The target is U6 snRNA-associated Sm-like protein LSm1 from Brassicaceae.

Target sequence: MSWAAPDDIFFSTSLAAYLDKKLLVLLRDGRKLMGLLRSFDQFANAVIEEAYERVIVGDLYCDIPLGLYIIRGENVVLIGELDVEKEELPAQMVQVSEAEIKRAQKAEKEEMLLKGTMRKRMEFLDLD

Starting binder sequence: MTLKELVKKFEEKLKGKKLTLEEALSALADFLLKNLSPGSKIKVGAKIKGDEVELKAVDGKDEVKFKIKVDPEKGVEIEIEDN

A model of the two together, with the target as the first chain:
């Protein structure tokens, strides 16, 4: 009766341990989501309640509310139970609107291109 | 390349950089995506303990456990658990 479990079974078992926990989820497109895990299925799709995306540019940040959000398992790179409430943000961080953080992201990218020899910290790590 | 070897490569690139915890985790995700085949089914679990993050990465039968410590003065430190 036993047969090799698909990868989805291992992921689903792991997700059961996270039910009703606050999660950090990193997606393949670089988005960072937070929220409460409420359900999941055999394909590792997950429903996150009170979900929000946290965006940080320099000292500016915005938590963009998403409400009830469905994550497709194929897009997930990292899932963790994180206690990242306000204690991970320095006191100097300034909350701004979604429109403002999006403009800040664009400005940061343009500034990096203008400097010619500097890249975002992540791109700089690849130096070749 | 094993996951342990991959994390060691990541450590060499990130060690001492002054990053926030979120930036370090994002860097890890980007690094893994760039260095694994498109068909990889890697999954990473993380748990924060104060100023550390404990991580377990699994890709098929391969796995590695490691810690990322973030210190504003000393930068990122990565500790790979040996089995």

All structures and outcomes described here are computed predictions, plausible but not confirmed by measurement.

The first variant carries the replacement L55Q in the binder's second strand, and predicted binding is reduced. Neither this variant nor the starting design can be placed reliably on the target, so contacts do not explain the difference. The starting design remains the running best.

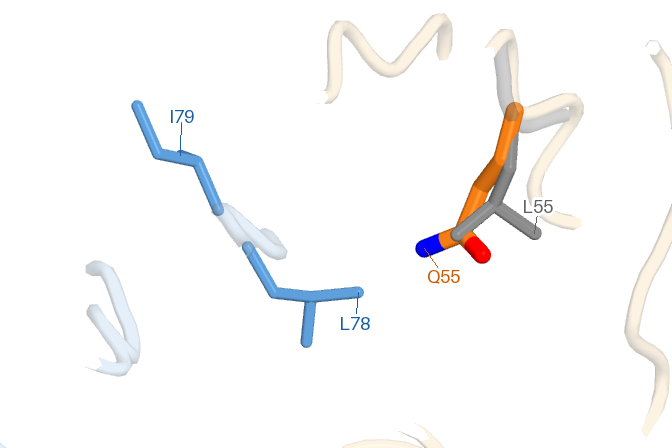
L55Q near target Leu78 and Ile79, with the old binder laid onto the new pose, the old side chain gray, the new one orange and target residues blue. Dashes in these pictures mark polar contacts in a single prediction; the text follows the consensus of the predictions, so the two can differ.

K43M and G45L, both in the first strand, greatly improve predicted binding. The binder now adopts a defined pose, with Met43 against target Phe11 and Val76, and Leu45 against target Phe10. The added nonpolar surface probably suits this hydrophobic patch, although the two contributions cannot be separated. Both replacements are kept.

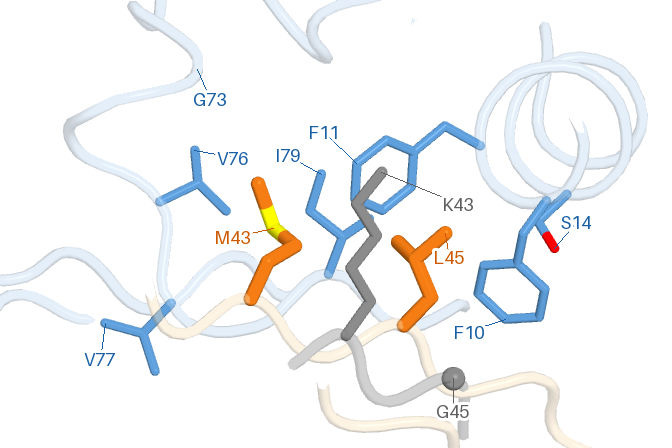
K43M and G45L with target Phe10, Phe11, Val76 and Ile79.

With V58K in the second strand, predicted binding is improved. Binder Val58 only grazes target Asp7, whereas Lys58 lies against target Phe10. The longer side chain can evidently reach the aromatic ring, and its positive charge may suit the acidic residues nearby. Lys58 joins the running best.

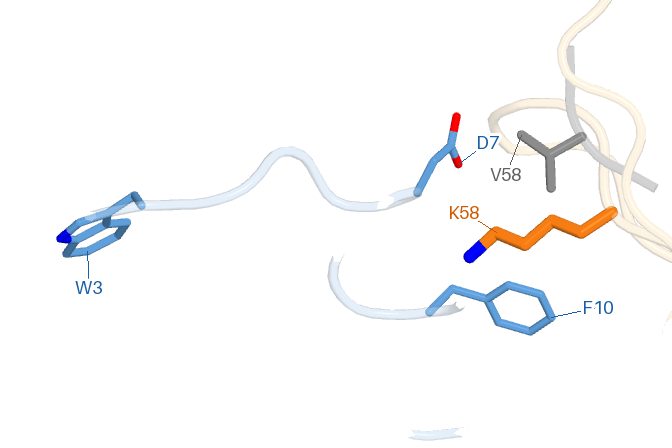
V58K with target Trp3, Asp7 and Phe10.

Combining L33M in the second helix with K47Q in the first strand greatly reduces predicted binding. Met33 keeps the leucine's contact with target Arg28 but loses Val77, and Gln47 scarcely reaches target Tyr18, on which the lysine rests. Binder Glu22 also loses its salt bridge to target Lys32. Looser packing along both helix and strand may be responsible, and neither replacement is retained.

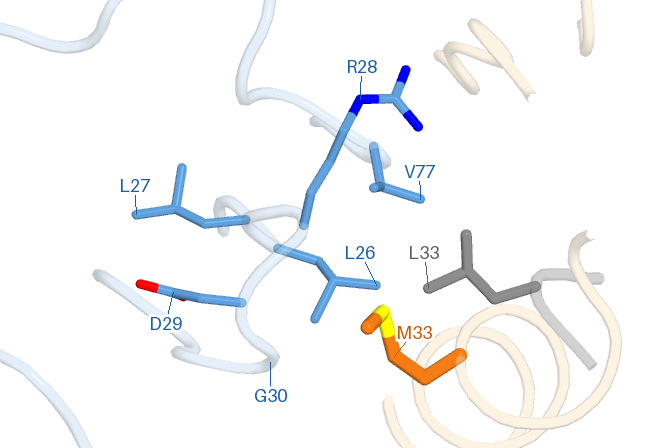
L33M with target Leu26, Arg28 and Val77.

The next variant pairs S26T in the second helix with the reversion M43K, and predicted binding is improved. Thr26 preserves the serine's hydrogen bond to target Lys32 and, with an extra methyl group, also packs against it. Lys43 touches target Phe10 and Phe11, and trades the methionine's packing on target Val76 for hydrogen bonds to the backbone of Gly73 and Val76. Either change could account for the gain, and both carry forward.

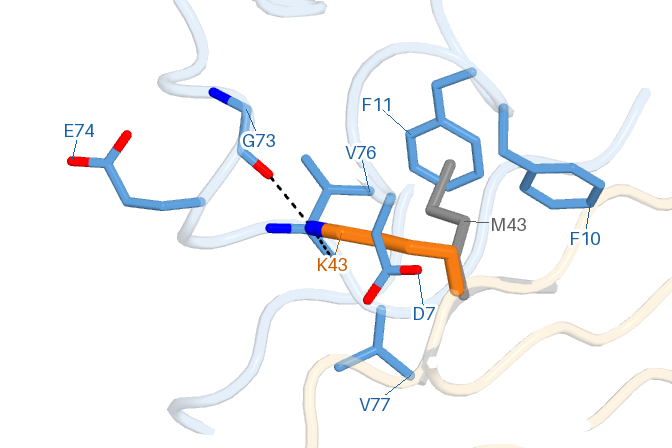
M43K with target Phe10, Phe11, Gly73 and Val76.

A46I and I48P in the first strand leave predicted binding sharply reduced. Binder Ala46 forms backbone hydrogen bonds with target Tyr18, Ile79 and Glu81; Ile46 adds packing but keeps only the bond to Ile79. Pro48, which has no amide hydrogen, loses the isoleucine's hydrogen bond to target Glu81 and its contacts with Leu82 and Asp83. Frayed pairing between the binder and target strands is the likely cause, and the variant is dropped.

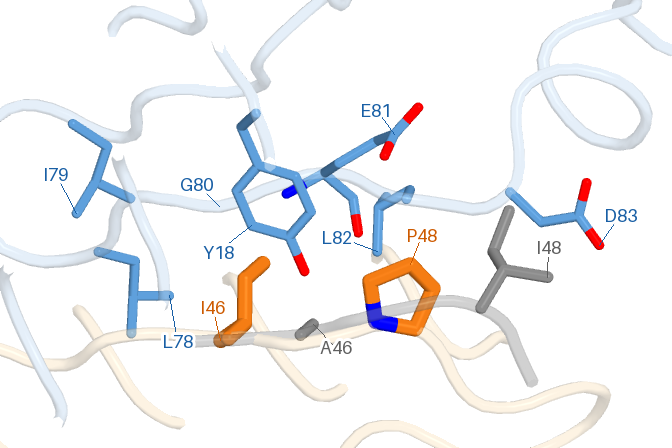
A46I and I48P with target Tyr18 and Leu78 through Asp83.

When T26S accompanies L45K, predicted binding is greatly reduced, and no reliable pose remains. In the running best, Thr26 contacts target Lys32, while Leu45 sits among target Phe10, Phe11, Tyr18 and Ile79. Earlier designs dock with Ser26, so a charge in this hydrophobic cluster is the more plausible problem, though it is not tested alone. Both replacements are discarded.

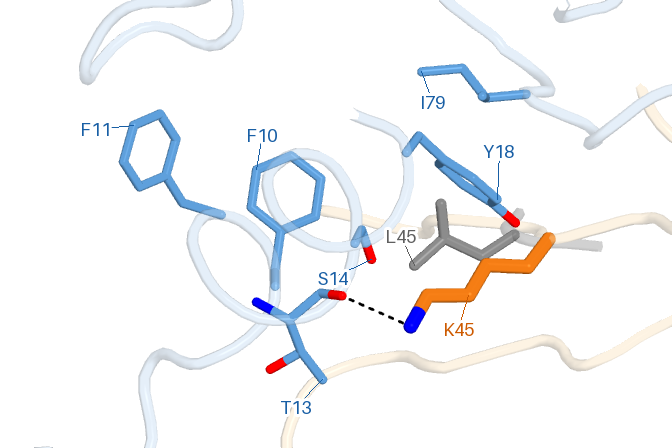
L45K with target Phe10, Phe11, Tyr18 and Ile79.

E22R in the second helix strongly reduces predicted binding. Binder Glu22 forms salt bridges with target Lys32 and Arg54 and rests on Met34. Arg22 instead puts a positive charge near target Arg54 and contacts Leu82 and Glu87. A new salt bridge from binder Asp30 to target Lys32 apparently cannot offset the charge reversal, and Glu22 stays.

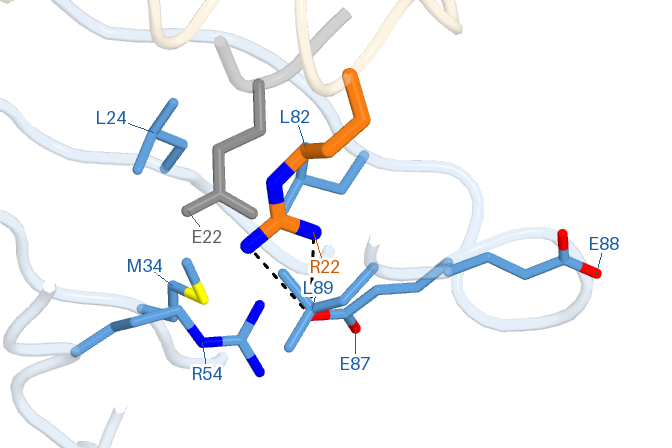
E22R with target Met34, Arg54, Leu82 and Glu87.

With K41G in the loop before the first strand and K56R in the second strand, predicted binding is improved. Gly41 gives up the lysine's contact with target Asp7 and only brushes Arg28, while Arg56 lies on target Phe10 as Lys56 does. Binder Lys43 loses its hydrogen bonds to the target backbone, and binder Leu33 its contact with target Arg28. These contacts do not explain the gain. Both replacements enter the running best.

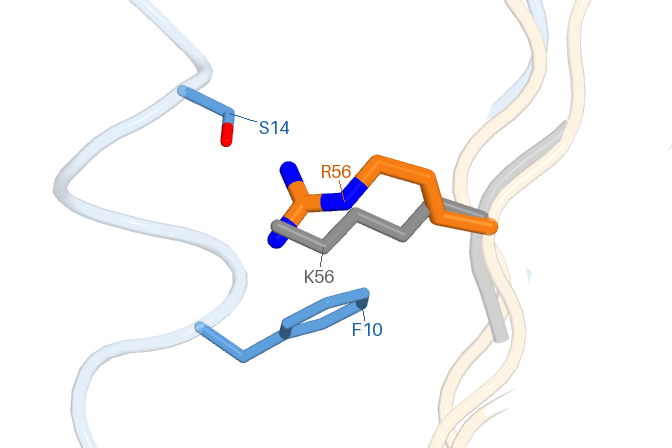
K56R with target Phe10 and Ser14.

Introducing V44G and I48Y into the first strand greatly reduces predicted binding, leaving the binder's placement uncertain. Binder Val44 pairs with the backbone of target Val77 and Ile79 and covers Leu78, while Ile48 holds the other end of the paired segment. Glycine removes a side chain and favors strands less than valine, and tyrosine adds bulk, so both could disturb the pairing. Neither is kept.

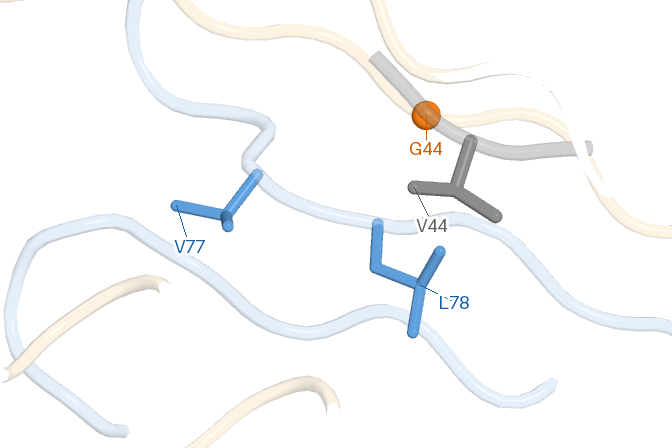
V44G with target Val77 and Leu78.

For E22H, predicted binding is reduced. His22 touches only target Glu87, giving up the glutamate's salt bridges to Lys32 and Arg54 and its packing against Leu24 and Met34. Binder Thr26 also disengages from target Lys32. A largely neutral ring seems a poor substitute for a carboxylate at this basic site, and the running best stands.

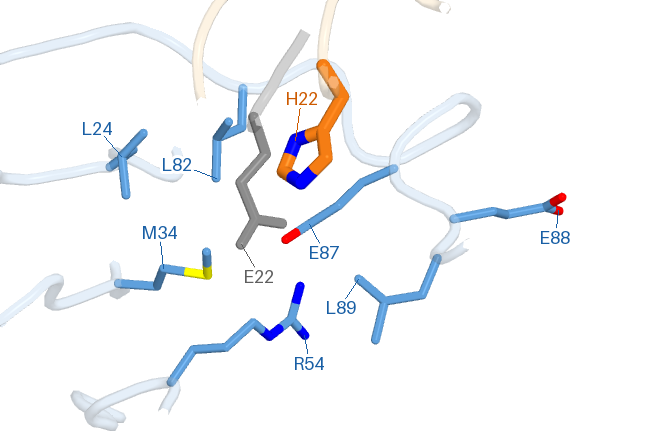
E22H with target Leu24, Met34, Arg54 and Glu87.

Together, R56Q and K58G reduce predicted binding by a large margin. Gln56 still meets target Phe10, but Gly58 loses that contact and makes no other lasting one. The pose shifts, and binder Glu22 and Thr26 lose packing on the target. Less cover for the aromatic ring and the removal of positive charge may both contribute. The variant is set aside.

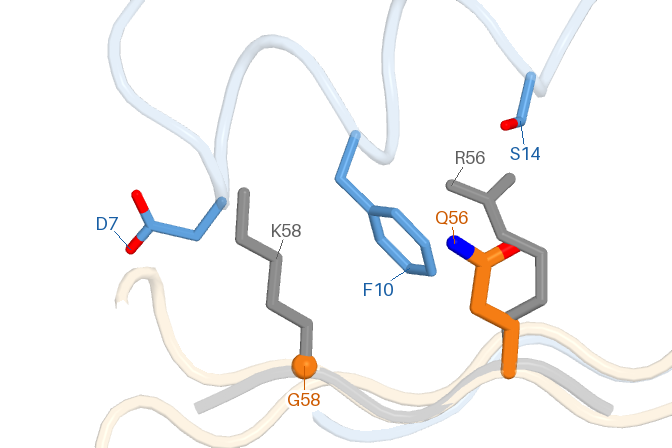
R56Q and K58G with target Asp7, Phe10 and Ser14.

I48Y on its own greatly reduces predicted binding. Tyr48 still touches target Glu81 and Asp83 but lacks the isoleucine's contact with Leu82 and its backbone hydrogen bond to Glu81. The binder moves, breaking the salt bridge from its Glu22 to target Lys32. The ring probably fits poorly here, and Ile48 is retained. Because a pose survives, V44G appears to add damage of its own in the earlier combination.

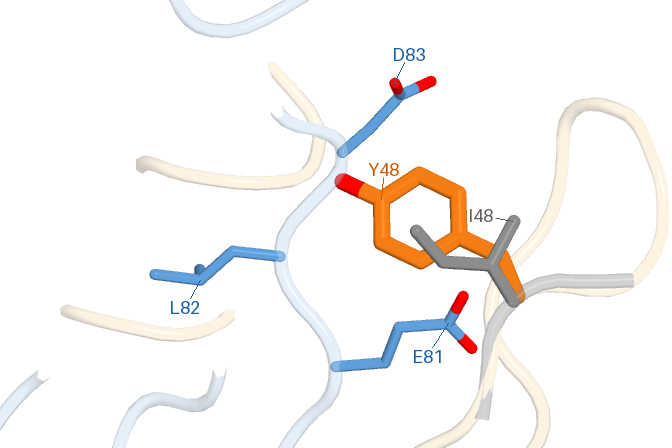
I48Y with target Glu81, Leu82 and Asp83.

In the variant carrying G41P and L45K, predicted binding is strongly reduced, and no well-defined complex emerges. Binder Gly41 has little target contact to lose, although proline could constrain the loop. Lys45 again substitutes a charged group for a leucine lodged among the target's aromatic rings. The effects are not separable, and neither replacement carries forward.

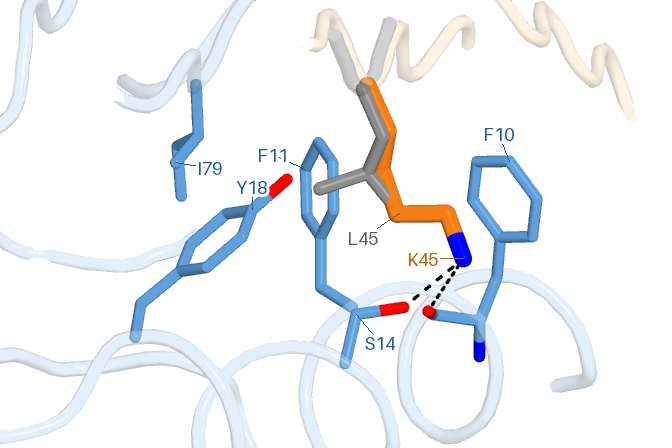
L45K with target Phe10, Phe11, Ser14, Tyr18 and Ile79.

L21F in the second helix, combined with A46N, greatly reduces predicted binding and leaves no dependable pose. Binder Leu21 is peripheral, just reaching target Glu81 and Glu87, whereas Ala46 is central to the strand pairing. A larger side chain at position 46 may interfere with that pairing, as isoleucine seems to, but a role for Phe21 cannot be excluded. The running best is retained.

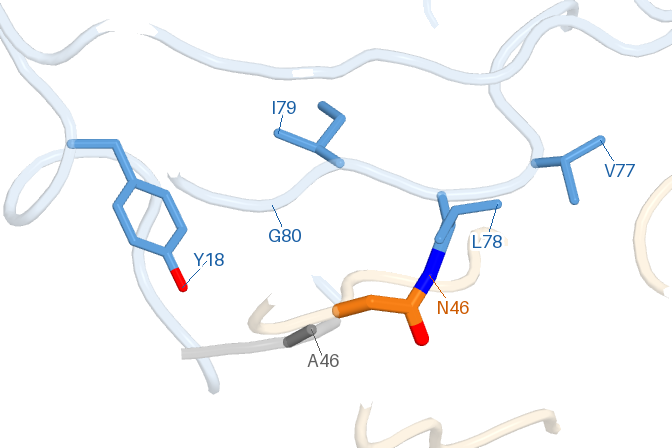
A46N with target Tyr18 and Val77 through Gly80.

After the single replacement K58E, predicted binding is sharply reduced. Binder Lys58 rests on target Phe10, but with Glu58 the binder has no settled position. Repulsion from target Asp7 and Asp8 is a plausible reason, consistent with the earlier gain from valine to lysine. Lys58 stays.

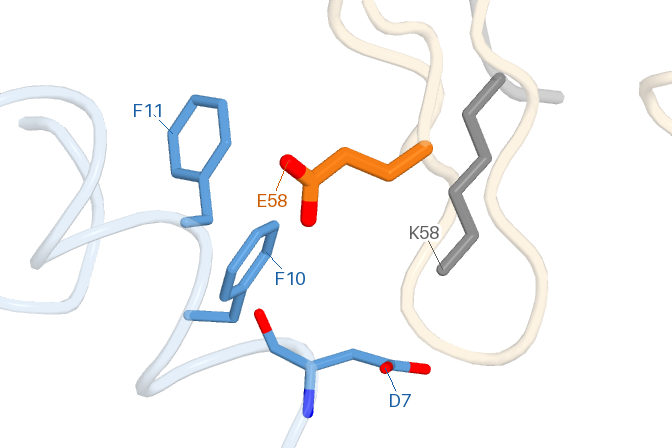
K58E with target Asp7, Phe10 and Phe11.

Pairing the loop replacement I42P with L45K greatly reduces predicted binding. In a shifted pose, Pro42 lies against target Ala44, Val76 and Ile79, whereas Ile42 makes only glancing contacts. Lys45 leaves the hydrophobic cluster occupied by leucine and hydrogen bonds to the backbone of target Thr13. Every variant containing Lys45 fares much worse, which suggests a need for a nonpolar residue there, although each carries another change. This pair is also discarded.

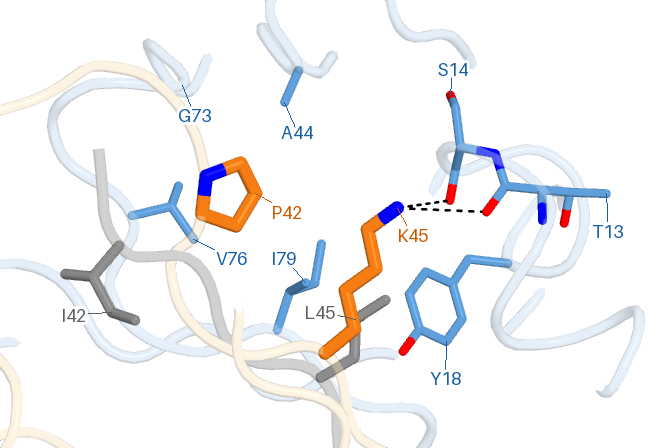
L45K and I42P with target Thr13, Tyr18, Ala44, Val76 and Ile79, the old binder laid onto the new pose.

With E22D, predicted binding is greatly reduced. Asp22 keeps the negative charge but is one methylene shorter; it forms neither salt bridge to target Lys32 or Arg54, loses the packing on Leu24 and Met34, and merely grazes Leu82. Binder Leu25 and Ala29 also separate from target Leu78. Reach therefore appears to matter along with charge, and Glu22 is kept.

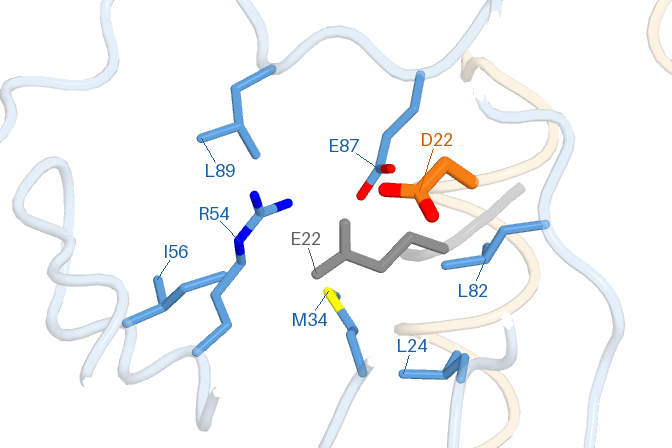
E22D with target Leu24, Met34, Arg54 and Leu82.

The best design overall carries S26T, K41G, G45L, K56R and V58K, with position 43 back at its original lysine. Its predicted binding is greatly improved over the start, and its interface is modelled with confidence.

Final binder sequence: MTLKELVKKFEEKLKGKKLTLEEALTALADFLLKNLSPGSGIKVLAKIKGDEVELRAKDGKDEVKFKIKVDPEKGVEIEIEDN

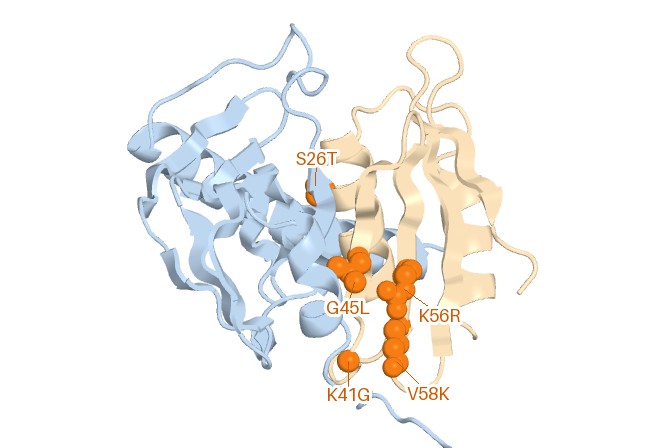
The whole final complex, with the target pale blue, the binder pale orange and side chains that differ from the start as orange spheres.

For this target, the predictions favor a binder strand that pairs with the backbone of target Val77, Ile79 and Glu81. The preferred strand has a branched valine at binder position 44, a small alanine at 46 and an isoleucine at 48. Binder position 45 is best served by a hydrophobic side chain such as leucine, set among target Phe10, Phe11, Tyr18 and Ile79. Long basic side chains at binder positions 43, 56 and 58 cover target Phe10, with the clearest evidence for Lys58.

On the binder helix, the predictions favor glutamate at position 22, which has both the charge and the length to engage target Lys32 and Arg54. Binder Thr26 adds a hydrogen bond to that lysine, while binder Leu25, Ala29 and Leu33 supply a nonpolar face for target Leu24, Leu26, Val77 and Leu78.

Single replacements argue against a shorter, neutral or positive residue at binder position 22, a bulky aromatic at 48 and an acid at 58. Combined replacements suggest, less directly, avoiding a charge at 45, larger side chains at 46, and glycine or proline in the pairing strand.